The target was thiamine diphosphokinase from Lactobacillaceae.

Target sequence: MEANILVGGPKQFWPANFEQLATKHAQDFIWVGADQGAVALCELGISPNLAIGDFDSASSRDQFLVQVRAQKIIAARSEKDYTDTQLAVLMTEKYFPQVDKINIYGATGGRLDHLLANIFLVLGPEFEHLAAKVRLFDCQNSVSFYLPGEYQLLKEAQMTYLAFIPLTAVKDLSLFNTKYRLAKAKFNRPISLASNEFMEEKAHFAFSEGIVCVIQSRD

Starting minibinder sequence: MPRDRMTRRERRENRRKSREAYKLAKKLNKKGKLDGDALEFLELLKKKEVNQTNRQLDRVMKFFEKKLQ

Structure prediction before any mutation:
């Protein structure tokens, strides 16, 4: 079972298939919305399982929409303990611990500090155990996170580039069946190993220490 | 939980609360306080097609009552 979280990033950067997921496939997912993301899910005709935000300060129309559509409303505190994305991920885990993937939409576009906070989300001690569950998607990017191990990657439709991004120090990073290969490479600092490619439908990688972000992307 | 996991008593209470929420929404509509998205919800309540729990309906009714003030 998968959860889809929509946060408040600009709609123009949402993946092209998002409306299809939200209309034709809505019943296949748990739906979570944060602030403007919750309103947008409701506008698409979804009844979000969780709507998270400060809706008392929203317009009368937005309050109405969220109240009548959302199954559960969680008030966000005005104190800055968590970002909207962090809170949505934590509440998804709390109320739906059975989900095996947490797909985050609306987390890119606009402010770069929000983008960095979302990419760095799994580096927080409260979130590291969720690294294998959390994925981010936008109109050009598919982002996933890995703890040490051995993994197979499947090329996603319409993606051109493959990037391996140590977010921490990483040991024994090996890349197989990729355009640019590595054999037990060590990285002492974060680095973006961008513009790699799949040679076939499948690639394989492994590492023994650290956290690696993998991005498949297109122009 | 969805209605199909409720007891008979809970389903009866759910139907009663749905009718009460509908009456409140009609009052809001008569006062011009209901927008187009909420009008769609009004129709779903009338047809009993909205999968809402008793807790969700209580929240909705409380919100509507506050807006009628």
């Amino acid at each position: 079972m998968e959860a889809n979280i929509l946060v408040g990033g600009p709609k123009q950067f949402w993946p092209a298939n998002f409306e299809q997921l939200a209309t034709k496939h809505a019943q296949d997912f748990i739906w979570v919305g944060a602030d403007q993301g919750a309103v947008a899910l409701c506008e698409l005709g979804i009844s979000p399982n969780l709507a998270i935000g400060d809706f008392d300060s929203a317009s009368s129309r937005d309050q109405f929409l969220v109240q009548v559509r959302a199954q559960k409303i969680i008030a966000a505190r005005s104190e800055k303990d968590y970002t909207d994305t962090q809170l949505a991920v934590l509440m998804t885990e709390k109320y739906f611990p059975q989900v095996d993937k947490i797909n985050i939409y609306g987390a890119t576009g606009g402010r770069l500090d929000h983008l960095l906070a979302n990419i760095f989300l799994v580096l927080g001690p409260e979130f590291e155990h969720l690294a294998a569950k959390v994925r981010l998607f936008d109109c050009q990017n598919s982002v996933s996170f890995y703890l040490p191990g051995e993994y197979q990657l499947l090329k996603e439709a319409q993606m051109t580039y493959l990037a391996f991004i140590p977010l921490t120090a990483v040991k024994d990073l090996s890349l197989f069946n990729t355009k640019y290969r590595l054999a037990k490479a060590k990285f002492n600092r974060p680095i973006s190993l961008a513009s790699n490619e799949f040679m076939e439908e499948k690639a394989h990688f492994a590492f023994s220490e650290g956290i690696v972000c993998v991005i498949q992307s297109r122009d | 939980m969805p209605r199909d996991r409720m007891t008979r008593r809970e389903r009866r209470e759910n139907r009663r609360k749905s009718r009460e929420a509908y009456k409140l929404a009609k009052k809001l509509n008569k006062k011009g306080k209901l927008d187009g998205d909420a009008l769609e919800f009004l129709e779903l309540l009338k047809k009993k097609e909205v999968n809402q729990t008793n807790r969700q309906l209580d929240r909705v009714m409380k919100f509507f009552e506050k807006k009628l003030q």

All structures and outcomes described here were predicted by computation, and none was measured experimentally.

The first variant combined Glu40Arg and Phe41Lys in binder helix 2, where Glu40 had formed a salt bridge with target Arg69 and Phe41 had rested against target Val68. The predicted interaction lost strength against the starting design, which remained the incumbent. No reliable binding geometry emerged, plausibly because like charges now faced each other and a hydrophobic contact was gone.

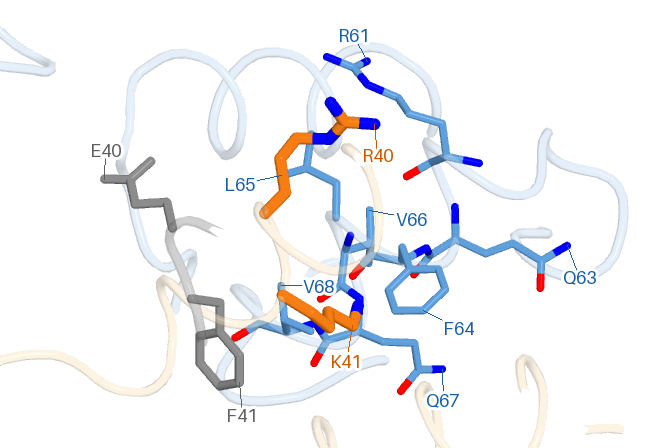
Phe41Lys and Glu40Arg overlaid on the incumbent's pose near target Phe64 and Val68, with old side chains gray, new ones orange and target residues blue. Throughout, dashed lines are the polar contacts of just the one model drawn; the text goes by what most predictions agree on, which may be fewer bonds.

Ala38Lys and Phe63Ser replaced two binder residues that touched target Phe64, with Phe63 also reaching target Gln63 and Gln67. This variant was predicted to hold the target more loosely than the incumbent. Its placement was uncertain, and charged or small polar groups probably made poor partners for the target's aromatic ring.

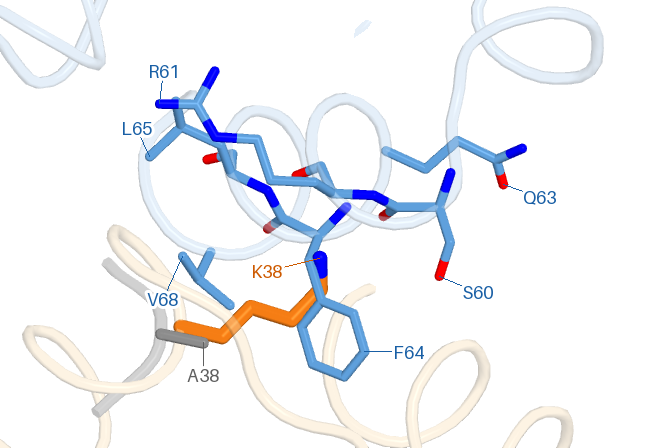
Ala38Lys overlaid on the incumbent's pose near target Arg61, Phe64 and Leu65.

Leu28Ile, in binder helix 1, and Phe63Tyr, in helix 3, also altered two neighbors of target Phe64. Modelling suggested much poorer binding. With no dependable complex, the contacts could not explain so large an effect from such conservative substitutions.

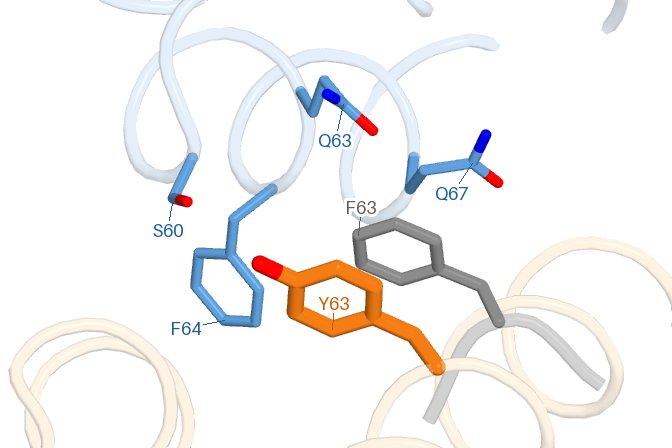
Phe63Tyr beside target Ser60, Gln63, Phe64 and Gln67.

Ala38Ile, beside target Phe64, was paired with Arg59Leu. Binder Arg59 had hydrogen-bonded to the target's Gln67 side chain and the backbone of Gln67, Ala70 and Gln71, while lying against Gln67 and Ile73. Together, the substitutions severely impaired predicted binding. The binder could not be placed confidently. Leucine's side chain cannot supply those hydrogen bonds, and isoleucine may have crowded the target ring.

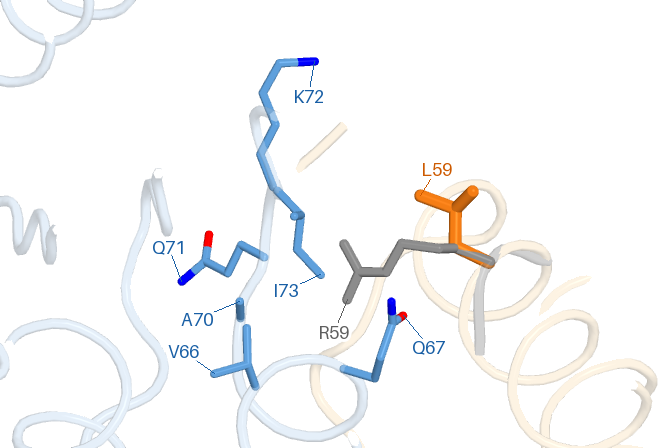
Arg59Leu overlaid on the incumbent's pose near target Gln67, Ala70, Gln71 and Ile73.

Leu39Lys changed a binder residue without steady target contact, while Arg59Phe replaced the same hydrogen-bonding arginine. In the predictions, the pair appeared to compromise binding. No clear pose resulted, and the likelier cause was the loss of the arginine's hydrogen-bond donors, which a phenyl ring lacks.

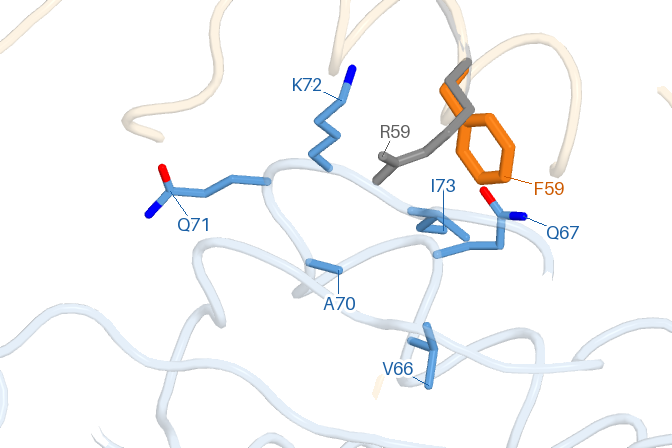
Arg59Phe overlaid on the incumbent's pose near target Gln67, Ala70 and Ile73.

Arg55Glu and Phe63Val both lay in binder helix 3, where Arg55 had no persistent target partner and Phe63 touched target Gln63, Phe64 and Gln67. Following these substitutions, predicted binding was enhanced, and the variant became the incumbent. Glu55 only grazed target Gln71, and Val63 met the two glutamines but not target Phe64. Elsewhere, binder Asp37 reached target Phe64, binder Gln52 met target Val68, and binder Gln56 bonded to the backbone of target Arg69. Binder Leu34 and Arg59 lost their links to target Phe64 and Gln71, respectively. A small shift in seating may have helped, though neither substitution could be credited alone.

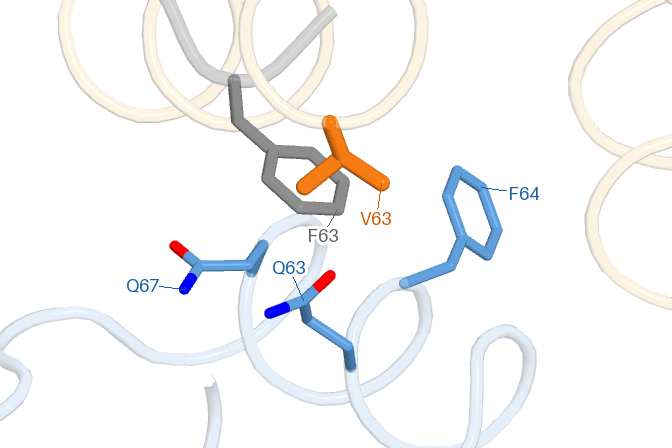
Phe63Val beside target Gln63, Phe64 and Gln67.

Asp37Glu and Leu39Lys were then made in binder helix 2. Asp37 had formed a salt bridge with target Arg61 and touched target Phe64, whereas Leu39 had no steady contact. The predicted interaction gained strength over the incumbent, and both substitutions were carried forward. Glu37 kept the salt bridge and lay along target Arg61, Phe64 and Leu65, while Lys39 stayed off the interface. Glutamate's extra methylene plausibly improved packing without sacrificing the charge pair, although a contribution from Lys39 was not excluded.

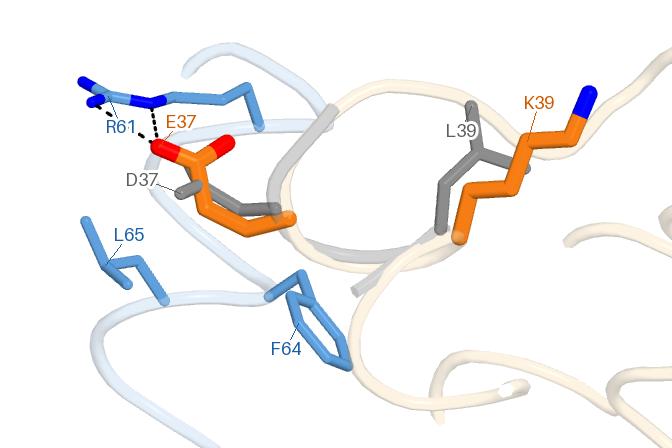
Asp37Glu and Leu39Lys with target Arg61, Phe64 and Leu65.

Glu37Tyr replaced that salt-bridging glutamate, and Glu55Arg replaced the one that brushed target Gln71. The resulting binder was predicted to hold the target far more loosely than the incumbent. Tyr37 still covered target Arg61, Phe64 and Leu65, and binder Asp35 gained a hydrogen bond to the Arg61 backbone, but the salt bridge was gone and Arg55 made no lasting contact. Packing apparently could not compensate for losing negative charge at one or both positions.

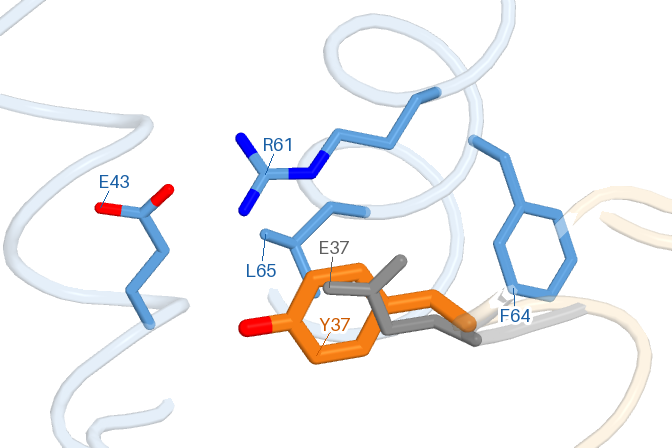
Glu37Tyr beside target Glu43, Arg61, Phe64 and Leu65.

Gln52Trp and Gln56Leu exchanged two binder amides for hydrophobic groups. Gln52, in a loop, had touched target Val68 and hydrogen-bonded to its backbone, while Gln56 had bonded to the backbone of target Arg69 and Ala70. The calculations suggested much poorer binding. No trustworthy pose was found, consistent with this stretch of target backbone needing polar partners of suitable shape.

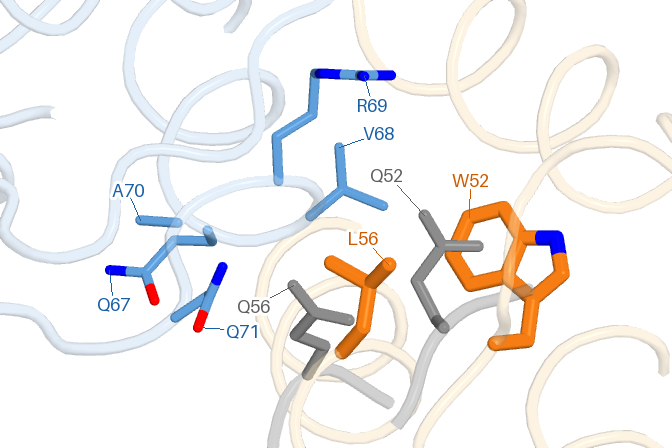
Gln56Leu and Gln52Trp overlaid on the incumbent's pose near target Val68, Arg69 and Ala70.

Ala38Leu enlarged the binder residue against target Phe64, and Glu55Ser shortened the one near target Gln71. When introduced together, they greatly impaired modelled binding. The complex was poorly defined. Leucine may not have fitted the space alanine occupied, though the lost charge could also have mattered.

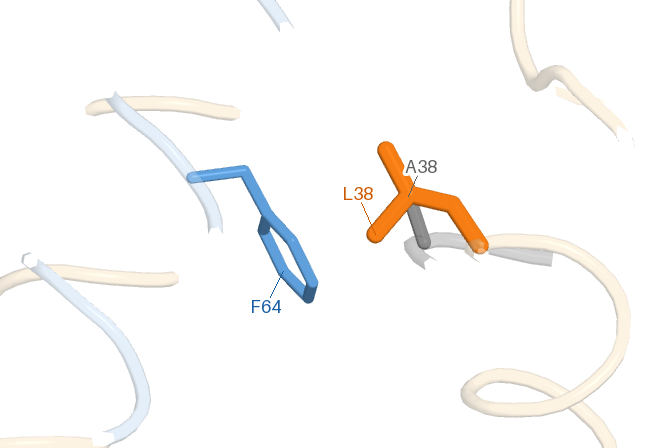
Ala38Leu overlaid on the incumbent's pose beside target Phe64.

Thr53Ser altered a binder loop residue without steady target contact, and Val63Phe restored the original ring where valine now touched only target Gln67. The pair appeared to boost predicted binding, and this variant became the incumbent. Ser53 remained clear of the target, Phe63 spread over target Ser60, Gln63 and Phe64, and binder Val60 gained contact with target Gln67. Broader coverage by the ring was a plausible reason, which would suggest that the earlier gain with valine owed more to the accompanying Arg55Glu. Neither comparison isolated position 63, however.

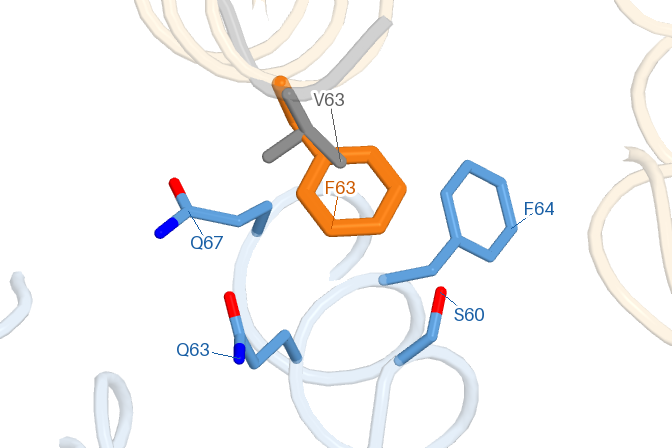
Val63Phe beside target Ser60, Gln63, Phe64 and Gln67.

Ala38Tyr and Arg59Phe put rings in place of the binder alanine facing target Phe64 and the arginine bonded to target Gln67 and Ala70. Following these substitutions, predicted binding was sharply reduced. No convincing arrangement emerged, perhaps because crowding at position 38 compounded the loss of hydrogen bonds.

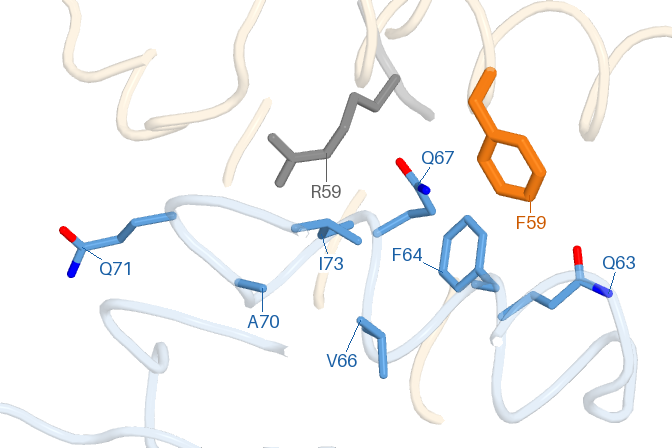
Arg59Phe beside target Gln67, Ala70, Gln71 and Ile73.

Gln52Met and Phe63Trp changed the binder glutamine bonded to the backbone of target Val68 and the ring covering target Ser60, Gln63 and Phe64. The computed interaction lost considerable strength against the incumbent. Met52 still touched Val68 but lacked the hydrogen bond. Trp63 contacted target Gln63, Phe64 and Gln67 and hydrogen-bonded to Gln63, and binder Arg59 regained its bond to the target Gln71 backbone. Binder Val60, however, parted from target Phe64 and Gln67. The larger indole may have disturbed neighboring packing, and the new bonds apparently did not offset the losses.

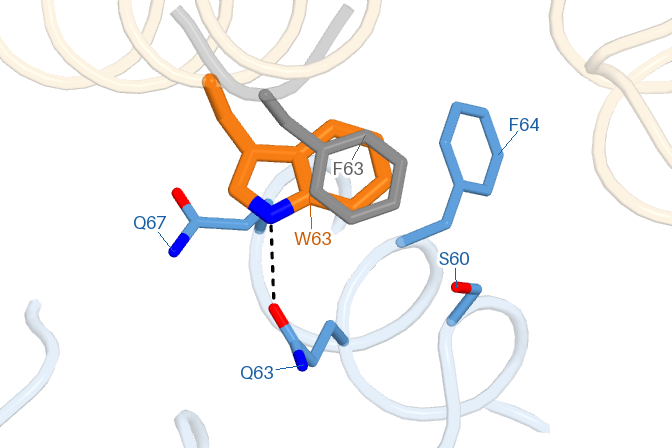
Phe63Trp beside target Ser60, Gln63, Phe64 and Gln67.

Ala38Ile and Val60Phe enlarged two binder residues touching target Phe64, of which Val60 also met target Gln67 and Val68. This binder was expected to grip the target much more loosely than the incumbent. Its position could not be established, and excess bulk at closely fitted sites was a likely explanation.

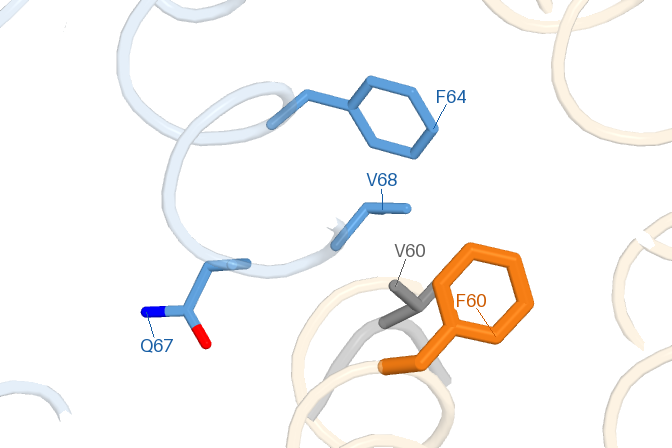
Val60Phe beside target Phe64, Gln67 and Val68.

Phe41Leu and Arg59Ala reduced two binder side chains, the ring resting on target Phe64 and Val68 and the arginine spanning target Gln67, Ala70 and Ile73. Modelling pointed to far poorer binding. No reliable complex was obtained, possibly because hydrophobic coverage and hydrogen bonding were diminished together.

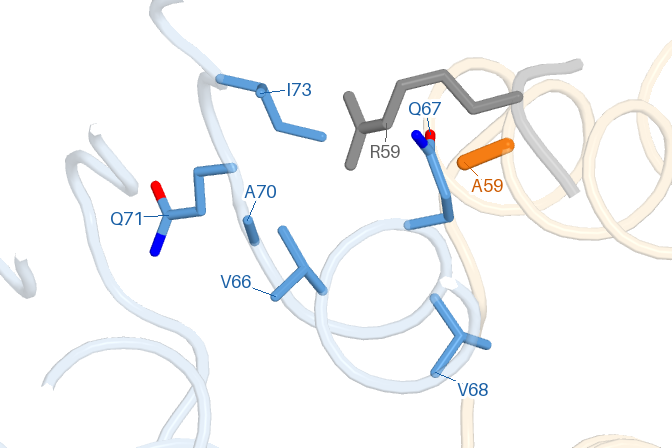
Arg59Ala overlaid on the incumbent's pose near target Gln67, Ala70 and Ile73.

Gln56Val replaced the binder amide bonded to the backbone of target Val68, Arg69 and Ala70, and Phe63Lys replaced the ring over target Ser60, Gln63 and Phe64. Introduced into the incumbent, they strongly impaired predicted binding. The pose was unresolved. Valine's side chain cannot form hydrogen bonds, and lysine probably suited the target's aromatic surface poorly.

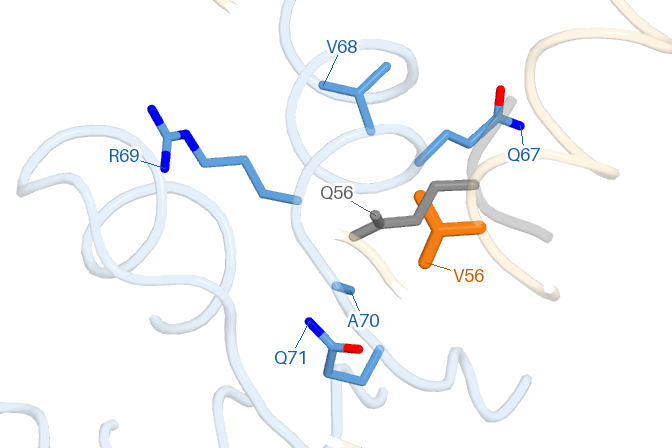
Gln56Val beside target Val68, Arg69 and Ala70.

The best design overall carried Asp37Glu, Leu39Lys, Thr53Ser and Arg55Glu, with position 63 returned to phenylalanine. It was predicted to bind far better than the starting design, through a confidently modelled interface.

Final sequence: MPRDRMTRRERRENRRKSREAYKLAKKLNKKGKLDGEAKEFLELLKKKEVNQSNEQLDRVMKFFEKKLQ

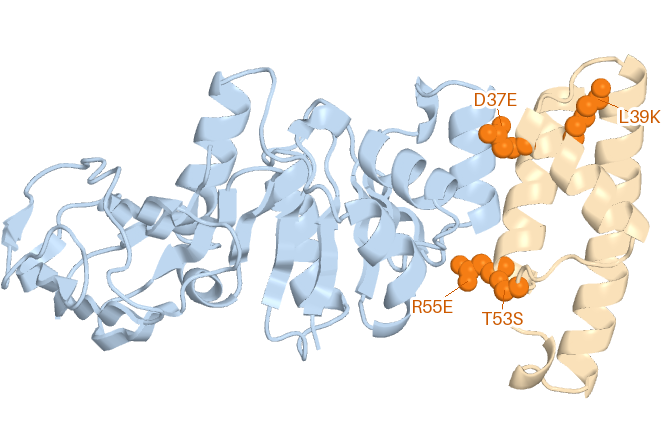
The final complex, with the target pale blue, the binder pale orange and the side chains that differ from the start as orange spheres.

Taken together, the predictions favored a binder that enclosed Phe64 and Val68 of the target helix in well-fitted hydrophobic side chains: phenylalanines at binder positions 41, 63 and 64, a compact valine at 60 and alanine at 38. Polar contacts flanked this patch. At one end, binder Glu37 paired with target Arg61 and binder Lys67 hydrogen-bonded to target Ser60. At the other, binder Gln52, Gln56 and Arg59 bonded to the target backbone from Gln67 to Ala70, where the helix gave way to a loop. Glutamate at binder position 55 accompanied better predictions, for reasons its marginal contact did not explain.

Because substitutions were always paired, these individual preferences remained inferences. Within that limit, the predictions argued against enlarging binder residues 38 or 60, shrinking Phe41, placing polar, charged or larger groups at 63, removing the negative charge at 37, or exchanging the hydrogen-bonding side chains at 52, 56 and 59 for hydrophobic ones.